# Substitutions in a minibinder against a clostridial A/B barrel protein

The starting design was a 90-residue minibinder, modelled with its first strand paired along a strand of the target, a stress-response A/B barrel domain-containing protein from Clostridia. All structures were computed, and the effect of each sequence change was inferred from those predictions, not measured.

Target sequence: MIKHISMFRLSQSTDEPEQTEKLLFVKTQLEALPKEIDFIKESFVGTALFDVPSVSPPLLSFCDLVQILTFDTAEAAAAYPPHPAHLSLSKICSPLLSEIASIDFEI

Starting design: KLEISIQFYSDDKNPMRRLIARALLLLIAFAVAADDDSEDAAEGRELMEEAEEVIAYAYENNDDGDPEIRRELEELLEILQSMFREFMGR

Co-folded model of the target and the binder:
């Protein structure tokens, strides 16, 4: 079983509604991937700003969104980056992001 | 042996951003692996040890003493120590 964890930082804006709009748009795009990619076994998308109001902001300063995907096999995980749905998402979302970091590991 | 692949892209040229992202990814990976009862204890320990090494290296190489970077490294270290106590308590 392969876990694919991605962290995303939004590009900076001088307008708070623009940052909220970017966040919600990117979150919605990430959440839609399992509908387009049938070999994603599990999908989780979290935002640090909206889901845990009592949590200290230290973790919030590292990233704006986290995605955790589960694949059954290394072959499935390797098929994810070139998948047309992932490529389309990257094209639409990459202008809204300033940092992207990901890790793949087996459990 | 655990096989790890990490990728990073940033518009910010500050090399400390890469180290912080790597450390945080390793800590998140450890948390995810620890939550799965089928995880090998050696694999979890390897993730945690690598996170410690990355944080220590970043701390030593923060030459400018940037207060924001130092704060983030201190937060990462606190998270690591909290996770270690939880892991050892099981």
């Amino acid at each position: 079983m392969i876990k694919h964890i991605s962290m995303f930082r939004l590009s900076q804006s001088t307008d708070e509604p623009e940052q909220t709009e970017k966040l919600l748009f990117v979150k919605t795009q990430l959440e839609a991937l399992p509908k387009e990619i049938d070999f994603i076994k599990e999908s989780f998308v979290g935002t640090a700003l909206f889901d845990v109001p009592s949590v200290s902001p230290p973790l919030l300063s590292f990233c704006d969104l986290v995605q955790i995907l589960t694949f059954d096999t290394a072959e499935a995980a390797a098929a994810y980056p070139p998948h047309p749905a992932h490529l389309s998402l990257s094209k639409i979302c990459s202008p809204l992001l300033s940092e992207i970091a990901s890790i793949d590991f087996e459990i | 042996k655990l096989e790890i692949s990490i990728q990073f892209y940033s518009d910010d040229k500050n090399p400390m951003r890469r180290l912080i992202a790597r450390a945080l990814l390793l800590l998140i990976a450890f948390a995810v692996a620890a939550d799965d009862d089928s995880e090998d204890a050696a694999e979890g320990r390897e993730l945690m040890e690598e996170a410690e090494e990355v944080i220590a290296y970043a701390y030593e190489n923060n030459d400018d003493g940037d207060p924001e970077i130092r704060r983030e490294l201190e937060e990462l270290l606190e998270i690591l120590q909290s996770m270690f106590r939880e892991f050892m308590g099981r």

Binder Ser5, Gln7, Tyr9 and Asp11 made backbone hydrogen bonds to target Asp104, Ser102, Ile100 and Ser98, respectively. The binder's first helix covered a hydrophobic surface including target Ile5, Met7, Ile103 and Phe105, while its third helix met target Pro58, Leu59 and Phe62. Each candidate was built from, and compared with, the best design so far, called the reference.

## Candidate 1

With p.Ser5Tyr/p.Arg17Tyr/p.Leu25Ile/p.Glu75Leu, predicted affinity fell sharply. In the reference, binder Ser5 paired with the target strand, Arg17 in the first helix formed a salt bridge with target Glu99, Leu25 lay against target Met7 and Ala101 to Ile103, and Glu75 in the third helix rested on target Pro58 and Phe62. Tyrosine could not supply that salt bridge, but the candidate had no reliable placement, and no single substitution could be blamed.

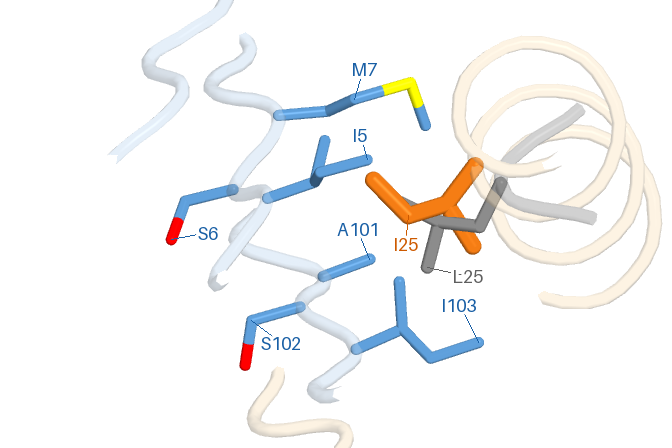
The p.Leu25Ile site with target Ile5, Met7 and Ala101 to Ile103, showing the old side chain in gray, the new in orange and target residues in blue. Dashes in these pictures mark polar contacts in a single prediction; a bond that most other predictions lack is treated as absent in the text.

## Candidate 2

Predicted affinity was essentially unchanged by p.Ser5His/p.Ala21Ser. Binder His5 lacked the serine's backbone bond to target Asp104 and only grazed the strand. In the first helix, Ala21 had made little contact, whereas the Ser21 hydroxyl allowed hydrogen bonds to target Arg9 and Glu99. These gains and losses may have cancelled, and the starting design remained the reference.

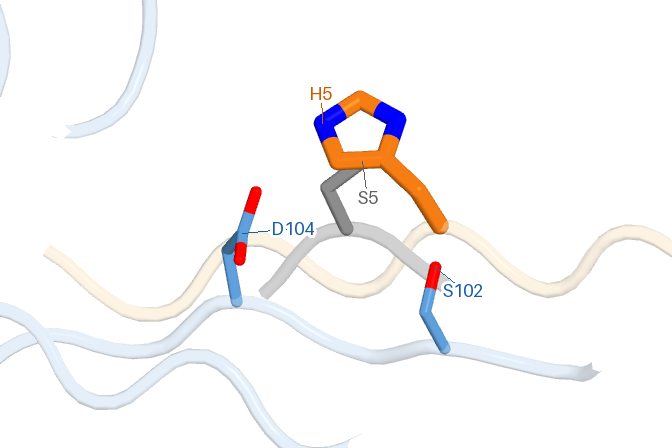
The p.Ser5His site beside target Ser102 and Asp104.

## Candidate 3

The pair p.Gln7Leu/p.Glu75Leu gave a large predicted loss. Binder Leu75 kept the contacts with target Pro58 and Phe62 and added Leu59, but Leu7 no longer made the backbone bond to target Ser102. Weaker strand pairing was one possible cause. However, p.Glu75Leu had also been present in candidate 1 and could not be cleared.

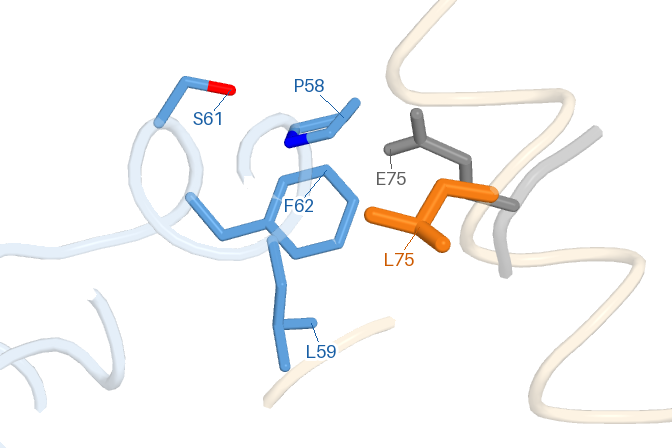
The p.Glu75Leu site with target Pro58, Leu59, Ser61 and Phe62.

## Candidate 4

Introducing p.Tyr9Asp/p.Leu24Glu left predicted affinity about level, so neither was kept. Binder Asp9 preserved the bond to target Ile100, which used only backbone atoms. In the first helix, Glu24 lay on target Met7 and Phe62 as leucine had. It also formed a salt bridge with target Arg9, but the like charge of nearby target Glu99 may have offset the benefit.

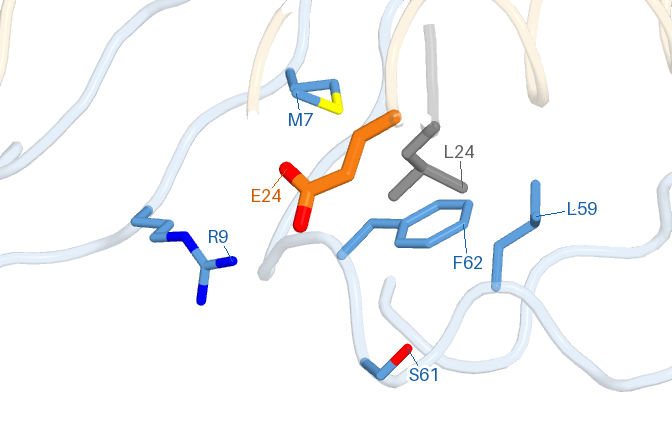
The p.Leu24Glu site among target Met7, Arg9, Leu59 and Phe62.

## Candidate 5

Predicted affinity rose with p.Ile28Leu, which became the reference. Both side chains contacted target Ile5 and Met7 from the first helix. Leucine branches farther from the backbone and generally favors helices, so it may have settled better against this hydrophobic patch. Elsewhere, binder Asp11 gained packing on target Ser98, and binder Ile79 on target Pro58.

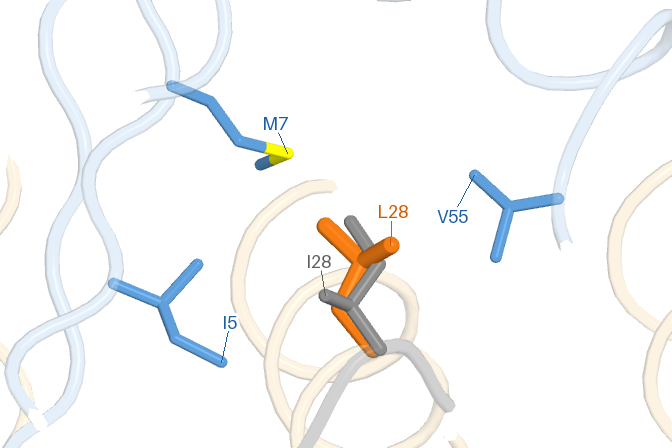
The p.Ile28Leu site with target Ile5, Met7 and Val55.

## Candidate 6

For p.Ala29Gly, predicted affinity was lower. The methyl group of binder Ala29 had rested on target Phe105, which glycine hardly reached. A new contact between binder Leu47 and the same ring did not compensate. Alanine probably served both to fill a small hydrophobic space and to steady the first helix, and it was retained.

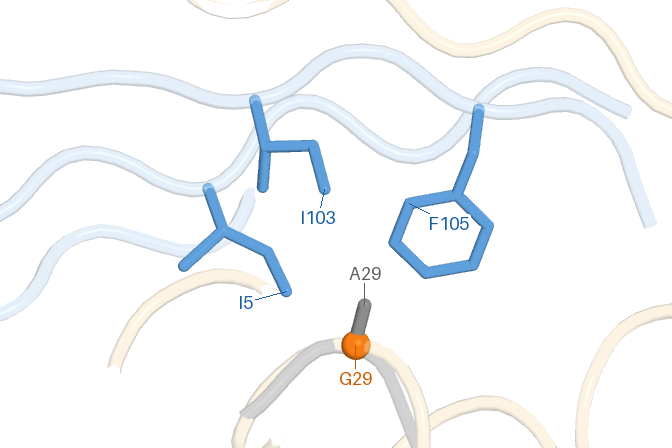
The p.Ala29Gly site facing target Ile5, Ile103 and Phe105.

## Candidate 7

A steep predicted loss followed p.Ile4Thr/p.Leu25Ala/p.Glu43Arg/p.Ile79Met, and the complex could not be modelled with confidence. Binder Ile4 in the strand and Leu25 in the first helix had both covered target Ile103, so threonine and alanine plausibly left too little hydrophobic surface there. Binder Glu43 in the second helix had only skimmed the target's C-terminus, and Ile79 had contacted target Pro58. The individual effects could not be separated.

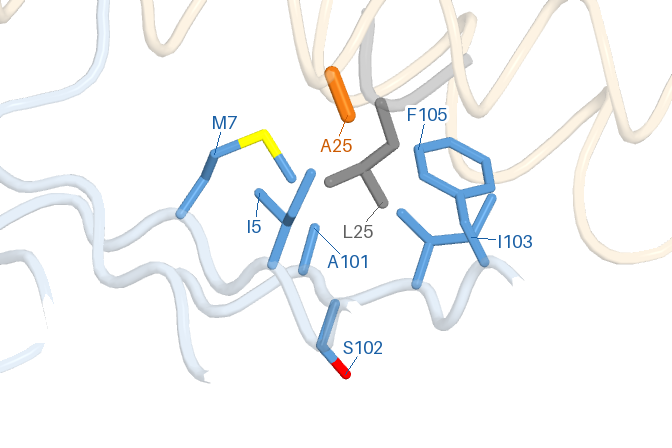
The p.Leu25Ala site with target Ile5, Met7, Ala101 to Ile103 and Phe105.

## Candidate 8

The combination p.Glu3Tyr/p.Leu24Arg/p.Leu25Ile/p.Ala33Val produced a predicted gain and became the reference. The binder shifted, and the strand pairing slid by two residues. Binder Tyr3, replacing a loop glutamate with little contact, made a backbone bond to target Asp104, while binder Ser5 and Gln7 moved to target Ser102 and Ile100.

In the first helix, Ile25 kept the leucine's contacts and added target Ile5, and Val33 reached target Phe105, which alanine had not. Binder Arg24 stayed on target Met7 and Phe62 despite the like charge of target Arg9. Broader hydrophobic coverage may have helped, but no substitution was tested alone. Evidently Ile25, also present in candidate 1, could be accommodated.

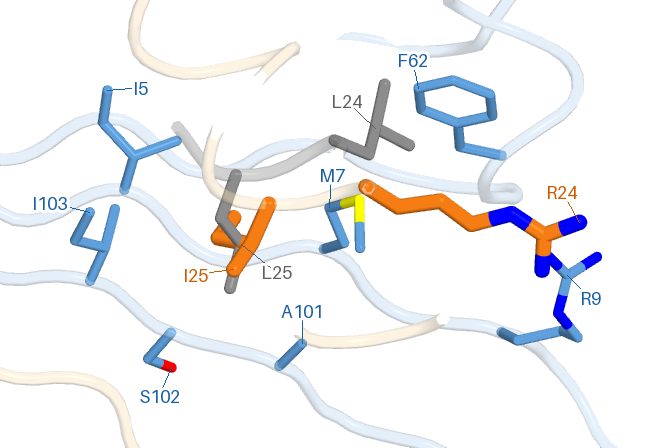
The p.Leu25Ile and p.Leu24Arg sites with target Ile5, Met7, Arg9, Phe62 and Ala101 to Ile103.

## Candidate 9

Predicted affinity held steady with p.Leu77Val, which was not kept. Neither side chain at this third-helix position made consistent contact with the target. The binder nevertheless shifted, with its Tyr3 bonding to target Glu106 and its Ser5 returning to target Asp104. This suggested that the two strand alignments were similarly favorable.

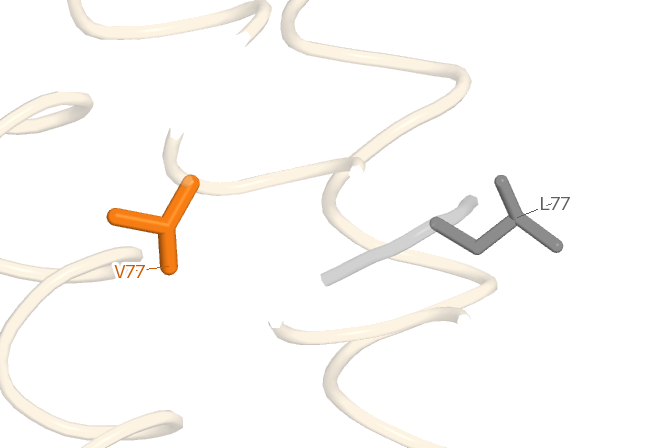
The p.Leu77Val site, with the old binder laid onto the new pose and no target residue near enough to draw.

## Candidate 10

The substitution p.Met88Leu made no appreciable difference to predicted affinity. Near the end of the binder's third helix, neither hydrophobic side chain engaged the target steadily, so methionine stayed.

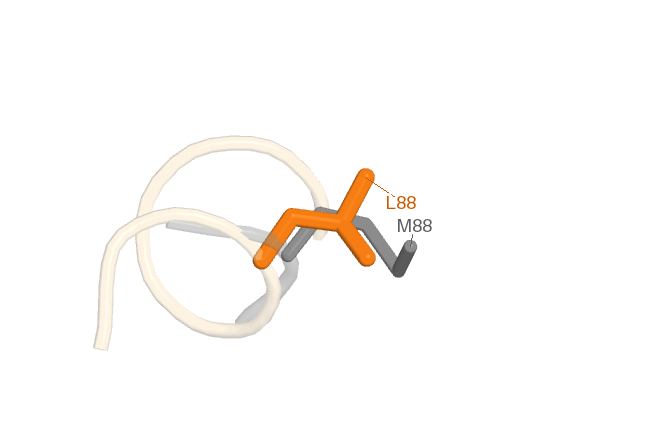
The p.Met88Leu site, with no target residue near enough to draw.

## Candidate 11

With p.Ala21Leu, predicted affinity was similar to that of the reference, which stood. The longer side chain reached target Glu99, which alanine had only brushed, and the strand slid back toward its original alignment. Leucine against a charged residue probably offered little hydrophobic benefit.

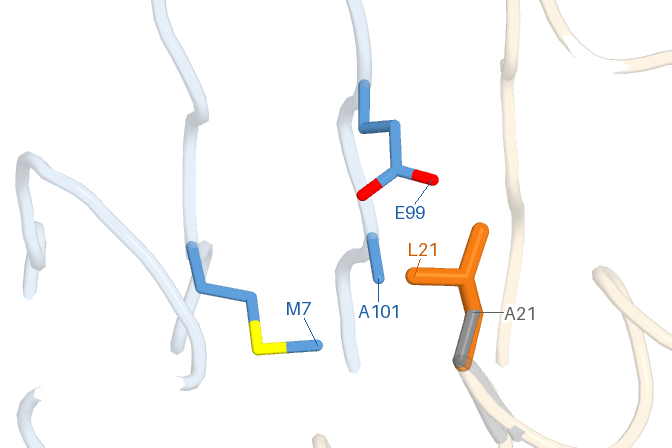
The p.Ala21Leu site near target Met7, Glu99 and Ala101.

## Candidate 12

Together, p.Phe8Val/p.Tyr9Trp were expected to enhance affinity, and both were carried forward. The binder's strand returned to its original alignment. Its Val8 met target Ala101, whereas Phe8 had been lying on target Glu99. Binder Trp9 spread across target Leu97 to Ile100 and made a backbone bond to Ile100, replacing the tyrosine's bond to target Ser98.

Valine suits a strand, and tryptophan offers a broad packing face, so either could have contributed. Realignment alone seemed insufficient, since similar movements in candidates 9 and 11 had brought no predicted gain.

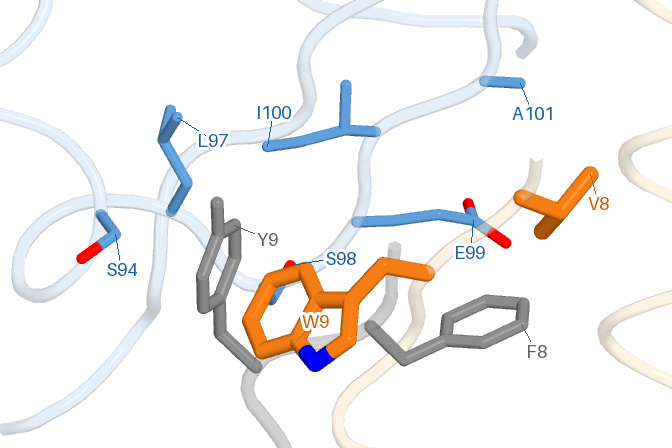
The p.Tyr9Trp and p.Phe8Val sites with target Ser94 and Leu97 to Ala101, the old binder laid onto the new pose.

## Candidate 13

Neither a predicted gain nor a loss emerged from p.Leu2Val/p.Ser38Gly, and the pair was set aside. In the binder's N-terminal loop, Leu2 had lain against target Phe105 and Glu106, while the shorter valine only skimmed Glu106. Binder position 38, in another loop, had no lasting contact either way. The packing at the tip of the chain appeared dispensable.

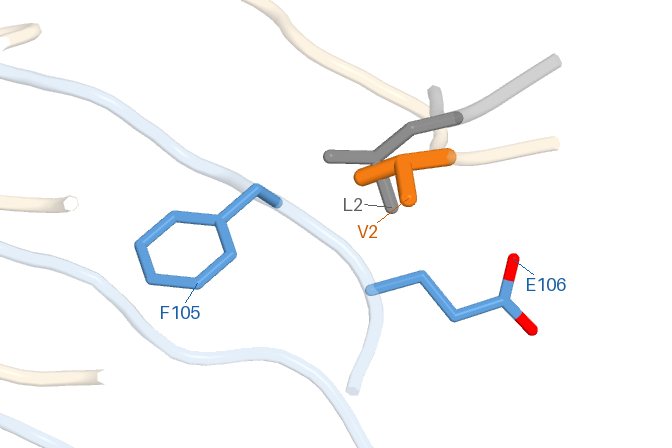
The p.Leu2Val site beside target Phe105 and Glu106.

## Candidate 14

Predicted affinity fell with p.Leu26Glu, so leucine was retained. Both residues made only slight contact with target Ile103, leaving the direct contacts uninformative. Elsewhere, binder Ile4 gained a backbone bond to target Asp104 but left target Ile103, and binder Val32 and Leu47 lost target Ile68 and Phe105, respectively. A charge in this hydrophobic stretch of the first helix may have disturbed the binder's own packing.

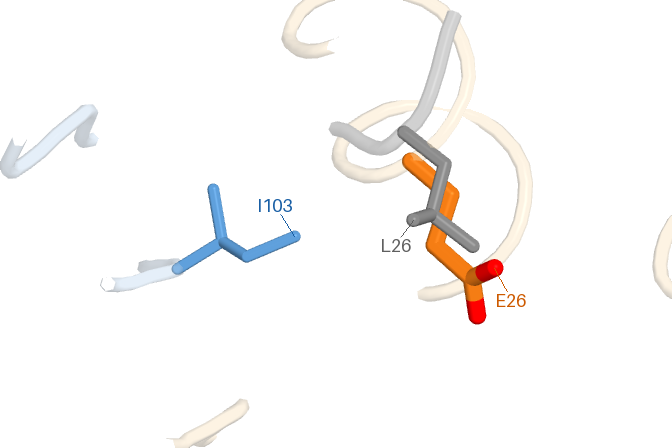
The p.Leu26Glu site near target Ile103.

## Candidate 15

Repeated on the newer reference, p.Met88Leu again left predicted affinity unchanged and was not adopted. The position still had no steady target contact. Binder Leu26 gained packing on target Ile103 and binder Ile79 lost target Leu59, with no evident net effect.

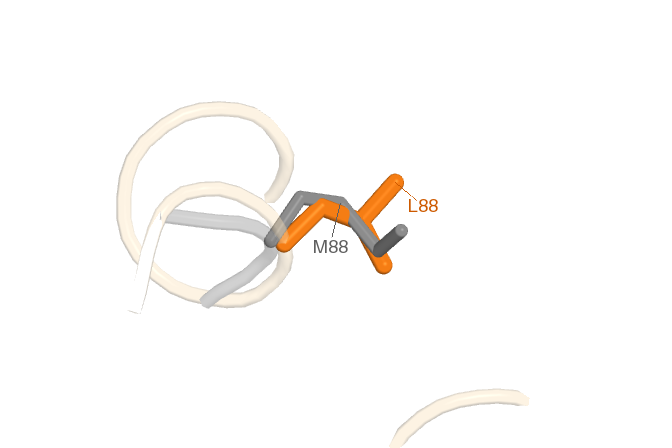
The p.Met88Leu site, without any target residue close enough to show.

## Candidate 16

Predicted affinity was much lower for p.Ile25His/p.Leu76Val, which had no dependable binding pose. Binder Ile25 had been nested among target Ile5 to Met7 and Ala101 to Ile103, a largely hydrophobic site that probably suited a polar ring poorly. Shortening Leu76 in the third helix could also have weakened its packing on target Phe62. Either or both might have been responsible.

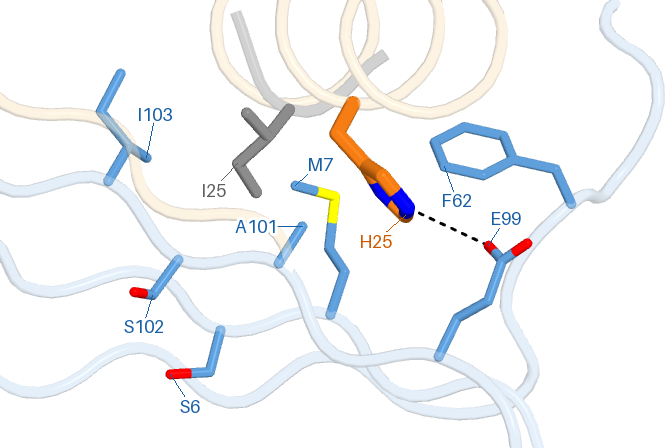
The p.Ile25His site among target Ser6, Met7, Phe62, Glu99 and Ala101 to Ile103.

## Candidate 17

Adding p.Gln7Trp/p.Ala21Leu did not noticeably alter predicted affinity, and the reference stood. Binder Trp7 kept the backbone bond to target Ser102 and added packing on target Ile100. Binder Leu21 again met target Glu99, which also formed a salt bridge with binder Arg17. The contacts did not explain why these additions brought no benefit.

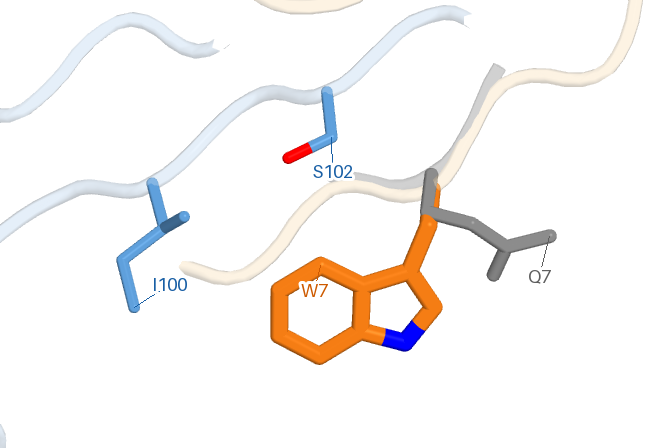
The p.Gln7Trp site beside target Ile100 and Ser102.

## The final design

Candidate 12 was the best overall, carrying p.Glu3Tyr/p.Phe8Val/p.Tyr9Trp/p.Leu24Arg/p.Leu25Ile/p.Ile28Leu/p.Ala33Val. Its interface was modelled confidently, and its predicted affinity was far higher than that of the starting design.

Final sequence: KLYISIQVWSDDKNPMRRLIARARILLLAFAVVADDDSEDAAEGRELMEEAEEVIAYAYENNDDGDPEIRRELEELLEILQSMFREFMGR

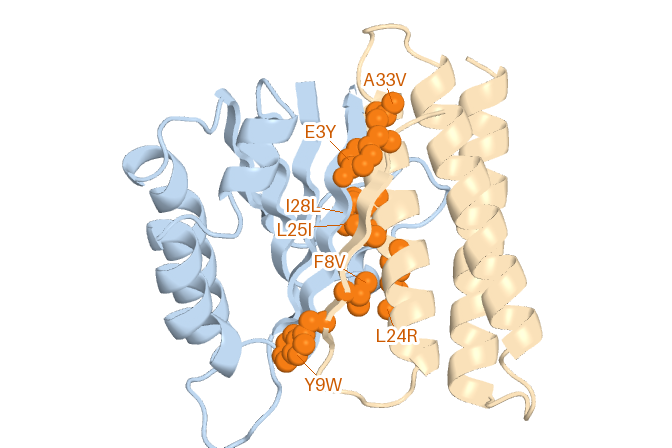
The whole final complex, with the target in pale blue, the binder in pale orange and side chains that differ from the start as orange spheres.

## What the predictions favored

The predictions favored a binder strand paired with target Ser98 to Asp104 through the backbone of binder positions 5, 7, 9 and 11. Side chains there were fairly flexible, although Val8 and Trp9 together improved predicted affinity.

Beside that strand, they favored aliphatic side chains on the first helix: Ile25 over target Met7, Ala101 and Ile103, Leu28 over target Ile5 and Met7, and Ala29 and Val33 against target Phe105. Of the substitutions kept, only p.Ile28Leu was shown to help on its own. Binder Leu76 and Ile79 covered the target's Pro58, Leu59 and Phe62 patch. Binder position 24 accepted leucine or either charge, perhaps because each offered a carbon stem to target Met7 and Phe62.

The clearest substitutions to avoid were glycine at binder position 29 and glutamate at 26. Alanine or histidine at 25 and leucine at 75 were also suspect, though they were tried only in combinations. Added contacts around target Arg9 and Glu99, and changes at binder positions away from the interface, brought no predicted gain.